# Side-chain replacements in a nanobody against PptA

Our target was the phenylpyruvate tautomerase PptA from Spirochaetales.

Target sequence: MPLVKISVRDSWTSERIKELNKVVHEGLVSALKIEDRDFFHRVYKFSKEDFVFPDFKSENFMIIELHLFPGRTDEQKEAVYREICQNVGKLGVAPADIFIQIIEQPDINWGIGGKARK

Starting nanobody, numbered sequentially along the chain: QVQLQESGGGLVQAGGSLRLSCAASGYSISDLDMGWYRQAPGKEREFVAAIDSDGITYYADSVKGRFTISRDNAKNTVYLQMNSLKPEDTAVYYCAADQTRPVERMYWGQGTQVTVSS

Structure prediction before any mutation:
Amino acid sequence: MPLVKISVRDSWTSERIKELNKVVHEGLVSALKIEDRDFFHRVYKFSKEDFVFPDFKSENFMIIELHLFPGRTDEQKEAVYREICQNVGKLGVAPADIFIQIIEQPDINWGIGGKARK
Amino acid sequence: QVQLQESGGGLVQAGGSLRLSCAASGYSISDLDMGWYRQAPGKEREFVAAIDSDGITYYADSVKGRFTISRDNAKNTVYLQMNSLKPEDTAVYYCAADQTRPVERMYWGQGTQVTVSS
Repeated sequence: MPLVKISVRDSWTSERIKELNKVVHEGLVSALKIEDRDFFHRVYKFSKEDFVFPDFKSENFMIIELHLFPGRTDEQKEAVYREICQNVGKLGVAPADIFIQIIEQPDINWGIGGKARK
Repeated sequence: QVQLQESGGGLVQAGGSLRLSCAASGYSISDLDMGWYRQAPGKEREFVAAIDSDGITYYADSVKGRFTISRDNAKNTVYLQMNSLKPEDTAVYYCAADQTRPVERMYWGQGTQVTVSS
């Protein structure tokens, strides 16, 4: 069950963000074999002053943070990078503009309904 | 460390075609993600097309169906076939090599002018 955070420039419209969320999620379903309903996304829109990146990145630059349960293999993580990059690329985004970070946390660090995941 | 030299630019009438070439030296492109960007006067550089080391291609929305990126690793060269050219395609076209590992480094060519007259 990934928690997904996507940081984009404030030039992204709501319609583009809806499509972005969809194609990122499809990549996670394909690469990690999660259920389609495991869809927990937050999108953060930044003004030009608040989102700083190297000059070879464009207005389409984005950071995708994926908070995962532990135990995914290197091969699964590589598939995540590849599949999300390809899917977002179909929206006209350069692969150089897609920066993905995976953050794994042990089971005790996940709480829902007042209970830790075991 | 990789040197990139574009060629094939010029003046062409709207509806016409051009083929750009990007010859690389000093390093093999076989492991690099290669791309084309363009910049019109007074505008920011924008993404046009990319092809990764596995041959997966990416295109900006404005050029899909009209432009085709390809690579010939044996000749250490990348191509951009530009068909159905429009005045809006007028720009300096830059070849780029994105060495994504261990830390991302982007290398740029000097650019070739493409001018599309109506």

Every structure and outcome here came from computation, and none was confirmed by experiment.

## Tyr58Phe and Tyr59Leu

Tyr58Phe and Tyr59Leu, both in the binder's CDR2, rendered it far less potent in the prediction. Tyr58 had rested against target Cys85, Gly89 and Pro95; phenylalanine traded Gly89 for Gln86, while position 59 stayed peripheral. Binder Arg45 and Lys64 also lost their hydrogen bonds to the backbones of target Asp55 and Lys90.

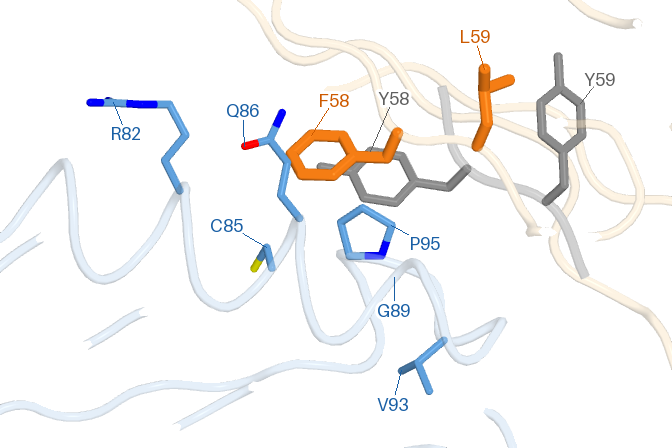
Tyr58Phe and Tyr59Leu near target Cys85, Gln86, Gly89 and Pro95, with old side chains gray, new ones orange and target residues blue. The close-ups each come from a single predicted structure, whose polar contacts are dashed; a bond that most other predictions lack is treated as absent in the text.

## Ile56Thr and Tyr58Leu

Given Ile56Thr and Tyr58Leu, the mutant was expected to fall far short of the baseline, still our starting design. Binder Ile56, also in CDR2, had leaned on target Gln86. With both side chains smaller, no reliable binding arrangement emerged, so we had no new contacts to read.

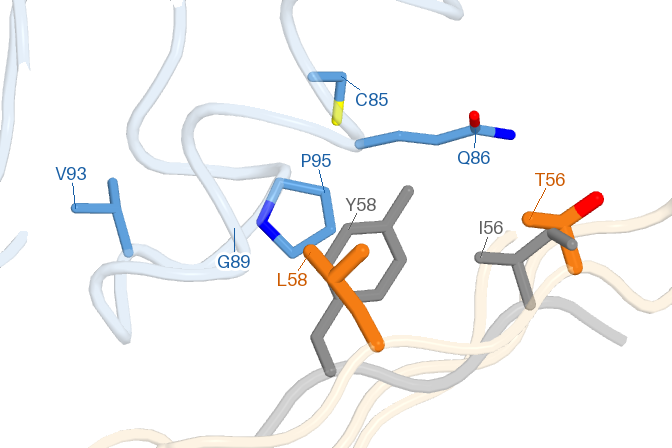
Ile56Thr and Tyr58Leu beside target Cys85, Gln86, Gly89 and Pro95.

## Ile56Val and Tyr58Thr

For Ile56Val with Tyr58Thr, the computed call was much worse. Valine only grazed target Gln86, and threonine kept Gly89 and Pro95 but gave up Cys85. Together, the shorter side chains probably covered too little of these helices.

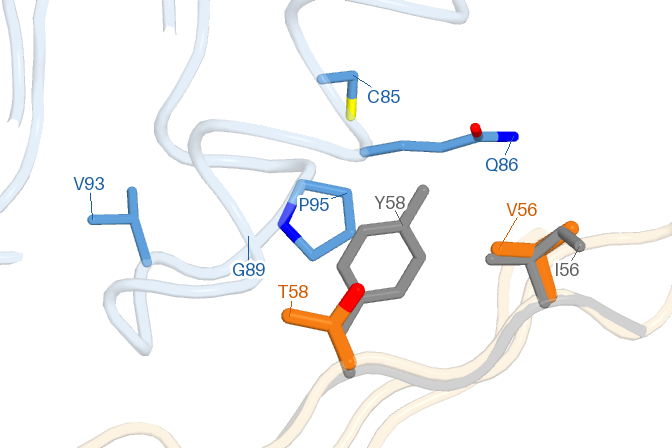
Ile56Val and Tyr58Thr beside target Cys85, Gln86, Gly89 and Pro95.

## Leu32Tyr

Bearing Leu32Tyr in CDR1, the binder was predicted to bind far less strongly. Neither side chain touched the target consistently, so the contacts left this loss unexplained.

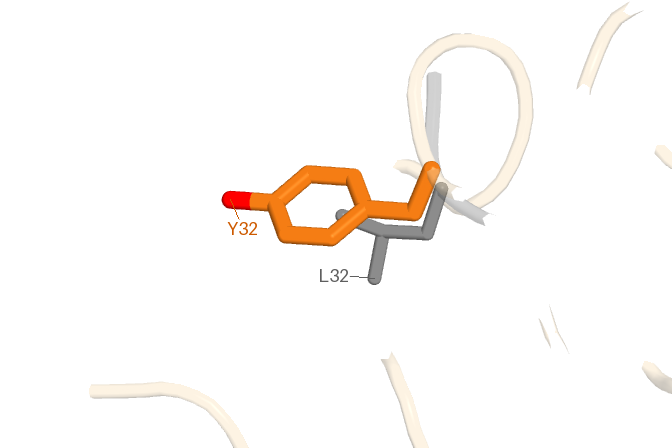
Leu32Tyr, with no target residue close enough to draw.

## Ile56Gln and Met106Gln

In the mutant with Ile56Gln and Met106Gln, modelled recognition of the target was much poorer. Binder Gln56 merely brushed target Arg82 and Gln86, while Gln106, in CDR3, still met target Phe56. Contacts appeared elsewhere, but the Arg45 hydrogen bond and Tyr58's contact with Gly89 went. Polar amides may have been poor substitutes for hydrophobic packing at either position.

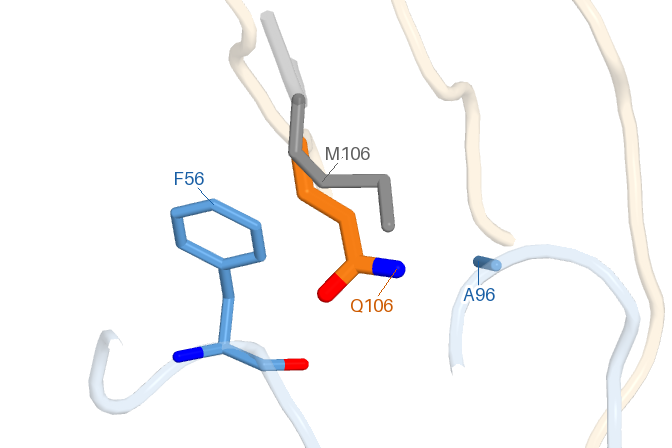
Met106Gln beside target Phe56 and Ala96.

## Tyr58Arg

Tyr58Arg rendered the binder far less potent by our calculation. A flexible, charged chain replaced the ring that had covered target Cys85, Gly89 and Pro95, and the complex could no longer be placed with confidence.

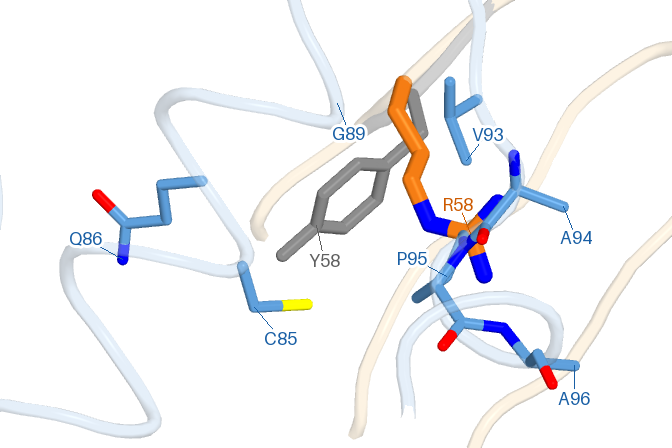
Tyr58Arg laid onto the earlier design's pose, near target Cys85, Gly89 and Pro95.

## Tyr59Gly and Asp98Tyr

Given Tyr59Gly and Asp98Tyr, the mutant was expected to surpass the baseline, and we carried both forward. In CDR3, Asp98 had hardly reached target Ala96, whereas tyrosine packed against it, plausibly a better partner for a methyl group. Position 59 remained marginal.

The surroundings shifted too. Binder Tyr37 met target Ala94, Ile56 reached Arg82, and Asp61 formed a backbone hydrogen bond with Lys90. Binder Glu44 left the like-charged target Glu59, while the Arg45 bond and Tyr58's Gly89 contact disappeared. We could not credit either replacement alone.

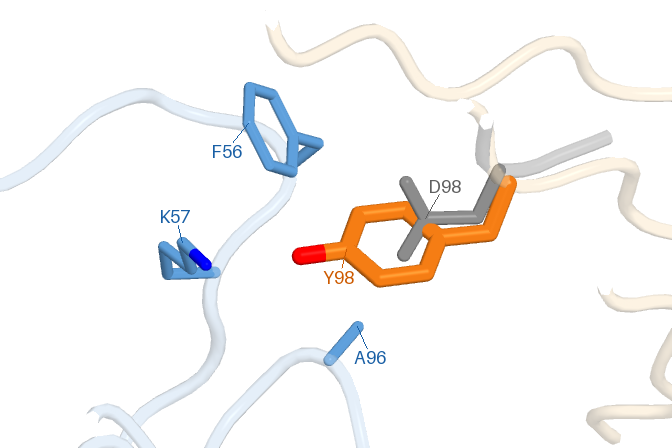
Asp98Tyr beside target Phe56, Lys57 and Ala96.

## Gly59Asn and Tyr98Trp

For Gly59Asn with Tyr98Trp, the predicted call against this new baseline was worse. Asparagine only skimmed target Gly89, and tryptophan packed against Ala96 as tyrosine had. The larger ring found no new partner, but the contacts did not explain the decline.

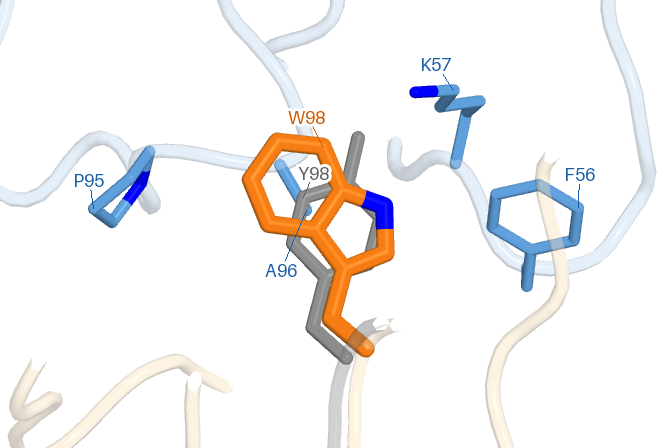
Tyr98Trp beside target Phe56, Lys57, Pro95 and Ala96.

## Ala50Lys

Bearing Ala50Lys in CDR2, the binder was modelled as binding far less strongly. Lysine still touched target Pro95, but binder Phe47 lost Val93, Ile56 lost Arg82, and Asp61 lost its bond to Lys90. A long, charged chain probably crowded a spot that suited alanine.

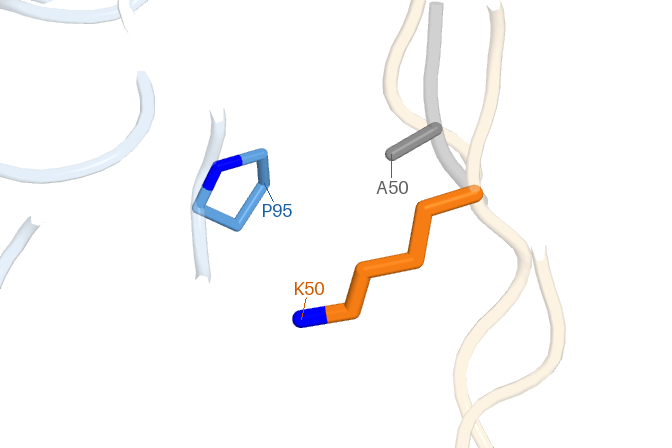
Ala50Lys against target Pro95.

## Tyr58Ile and Tyr98Val

In the mutant with Tyr58Ile and Tyr98Val, predicted recognition was much poorer. In this baseline, binder Tyr58 covered target Cys85, Gln86 and Pro95; isoleucine exchanged Pro95 for Gly89. Valine scarcely reached Ala96, so both positions gave up packing that a ring had supplied.

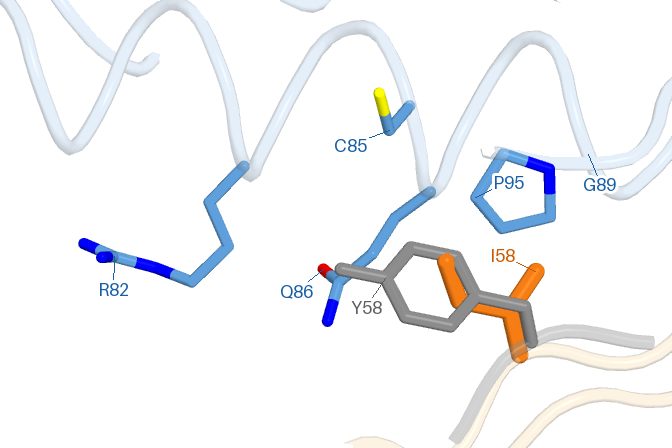
Tyr58Ile among target Arg82, Cys85, Gln86, Gly89 and Pro95.

## Tyr98Ile

Tyr98Ile on its own rendered the binder far less potent in the model. Isoleucine made no stable contact where tyrosine had met target Ala96. Being hydrophobic was apparently not enough: the side chain also needed reach.

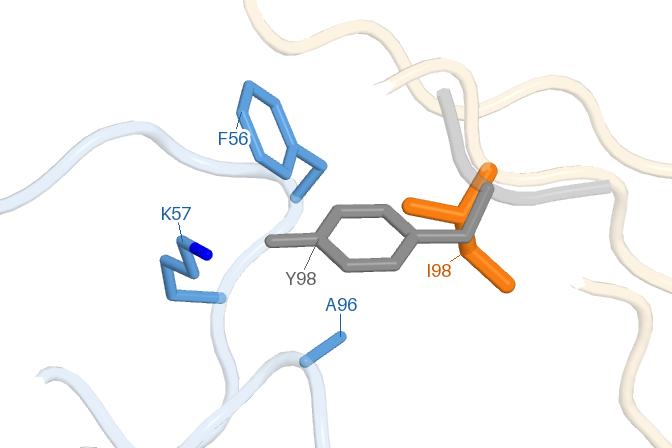
Tyr98Ile near target Phe56, Lys57 and Ala96.

## Tyr58Ile

Given Tyr58Ile alone, the mutant was expected to fall short of the baseline, though by less than when paired with Tyr98Val. Again position 58 swapped target Pro95 for Gly89, and binder Ile56 lost Arg82. Aromatic rings pack well against proline, which may explain part of the cost.

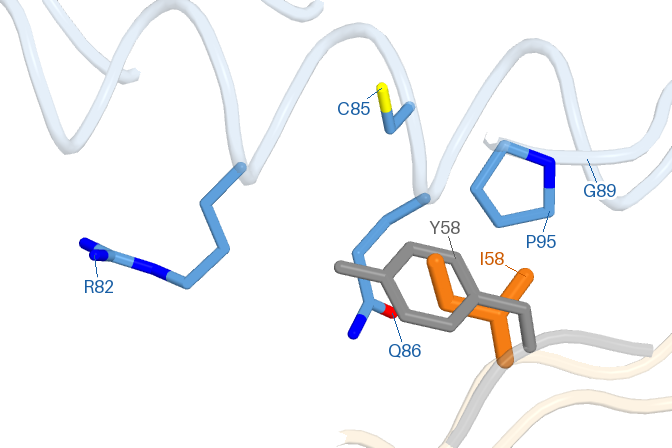
Tyr58Ile near target Cys85, Gln86, Gly89 and Pro95.

## Ser53Thr and Gly59Leu

For Ser53Thr and Gly59Leu, both in CDR2, the computed call was better, and this pair joined Tyr98 in the baseline. Position 53 had no lasting target contact before or after, and Leu59 only brushed target Gly89 and Gly92.

Binder Arg45 regained its bond to target Asp55, Tyr58 regained Gly89, and Glu44 returned near Glu59. The contacts that Tyr37, Ile56 and Asp61 had acquired were lost. Any benefit was presumably indirect, perhaps through the loop's shape.

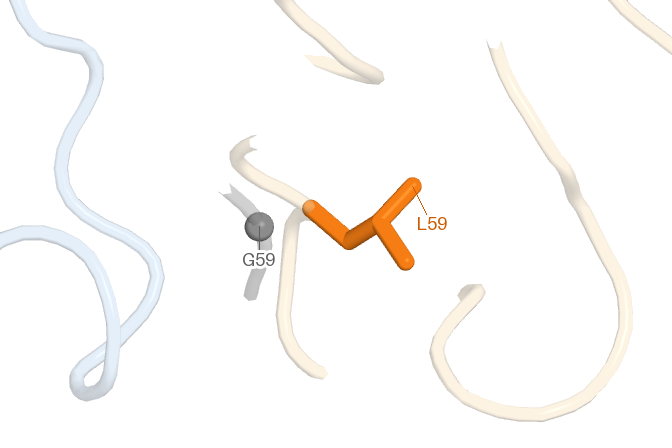
Gly59Leu, with no target residue within drawing distance.

## Leu32Tyr

Bearing Leu32Tyr, this baseline was predicted to bind with about unchanged strength, and we kept leucine. Once again, neither residue engaged the target steadily. The same replacement had been costly in the starting design, so its effect seemed to depend on background.

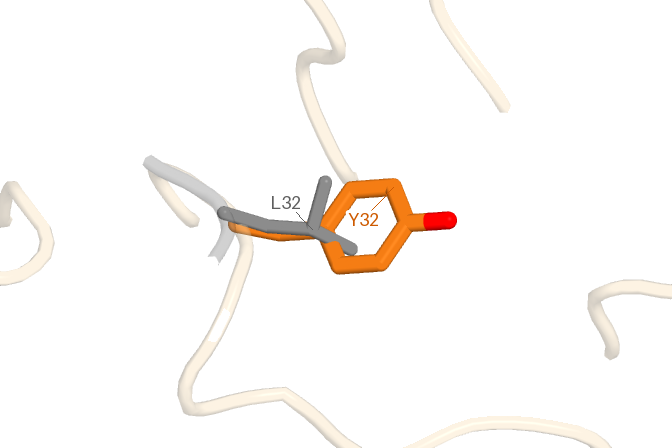
Leu32Tyr, with no target residue near enough to show.

## Tyr58Phe and Glu104Met

In the mutant with Tyr58Phe and Glu104Met, computed recognition was much poorer. Binder Glu104, in CDR3, had packed against target Phe56 and formed a salt bridge with Lys57. Methionine kept Phe56 and added Phe99, but could not pair with the charge.

Phe58 again traded Gly89 for Gln86; among other shifts, Ile56 left Gln86 and the Arg45 bond broke. The missing hydroxyl, the missing salt bridge or both could have been responsible.

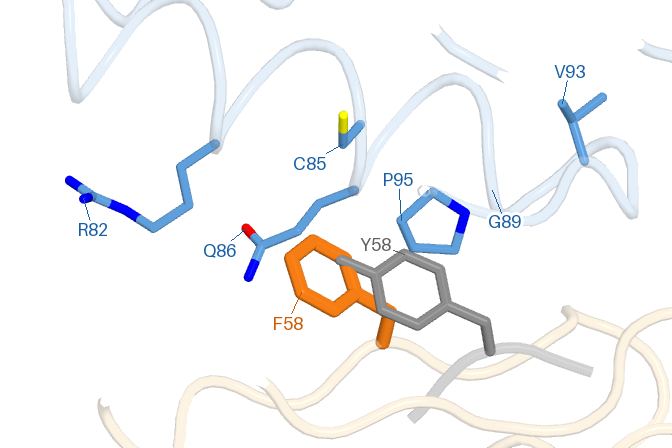
Tyr58Phe near target Cys85, Gln86, Gly89 and Pro95.

## Tyr58Arg

Tyr58Arg rendered this baseline far less potent in the prediction too. Of tyrosine's partners, arginine kept only target Pro95. Binder Phe47 lost Val93, Ile56 lost Gln86, and Arg45 lost its hydrogen bond, suggesting that the ring helped seat the wider interface.

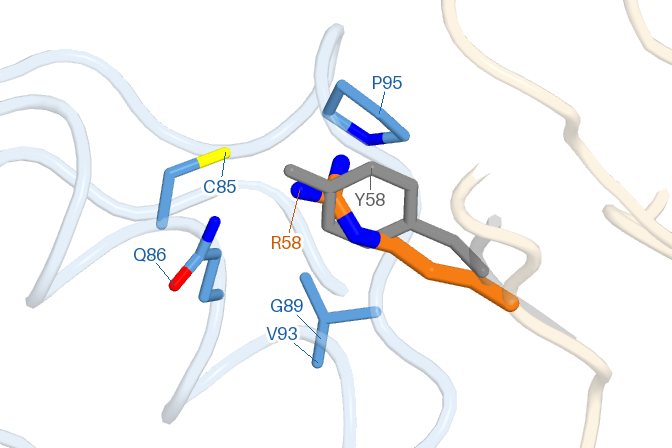
Tyr58Arg near target Cys85, Gln86, Gly89 and Pro95.

## Asp33Val

Given Asp33Val in CDR1, the mutant was expected to surpass the baseline, and we kept it. Aspartate had made no consistent target contact, whereas valine packed against target Pro95, joining binder Phe47, Ala50 and Tyr58. A small hydrophobic group likely suited that nonpolar ring better than a carboxylate. Binder Glu44 also no longer sat close to target Glu59.

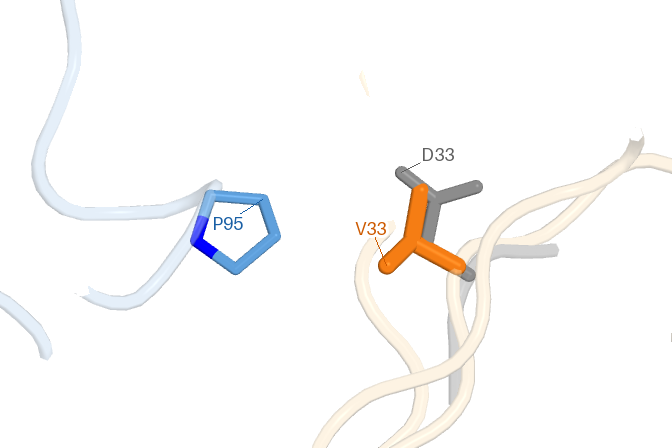
Asp33Val against target Pro95.

## What the predictions favored

That mutant was our best overall, carrying Asp33Val, Ser53Thr, Tyr59Leu and Asp98Tyr relative to the start. Its interface was modelled confidently, and its predicted binding was far better than the original's.

Final sequence: QVQLQESGGGLVQAGGSLRLSCAASGYSISDLVMGWYRQAPGKEREFVAAIDTDGITYLADSVKGRFTISRDNAKNTVYLQMNSLKPEDTAVYYCAAYQTRPVERMYWGQGTQVTVSS

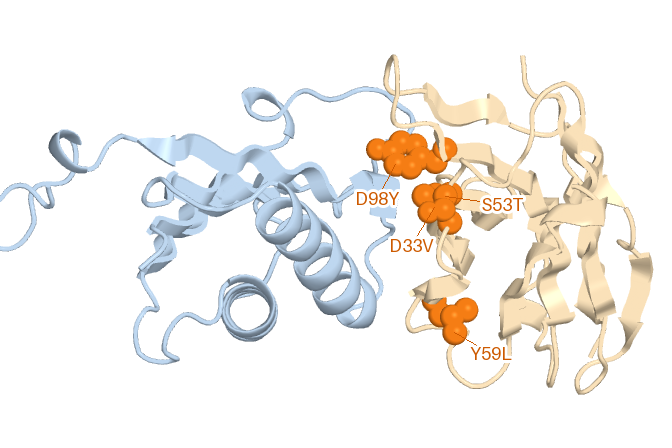
The whole final complex, with the target pale blue, the binder pale orange and side chains that differ from the start as orange spheres.

So what did this target want? The predictions favored nonpolar cover around target Pro95, from binder Val33, a small Ala50, and Phe47, which also covered Val93 and Ala94. They favored tyrosine at binder position 58, spanning Cys85, Gln86, Gly89 and Pro95, with hydrophobic Ile56 against Gln86. At position 98, they favored a ring long enough to reach Ala96, with tyrosine in the best design.

Around target Phe56, that design kept binder Met106, Trp108 and Glu104, whose negative charge paired with target Lys57. Binder Arg45 and Lys64 supplied hydrogen bonds to the target backbone.

The predictions argued against a long, charged side chain at binder position 50, arginine or isoleucine at 58, and short, branched residues at 98. Every other change at 58 also fared poorly, as did changes at 56, 104 and 106, but those came in pairs, so the warnings were less certain.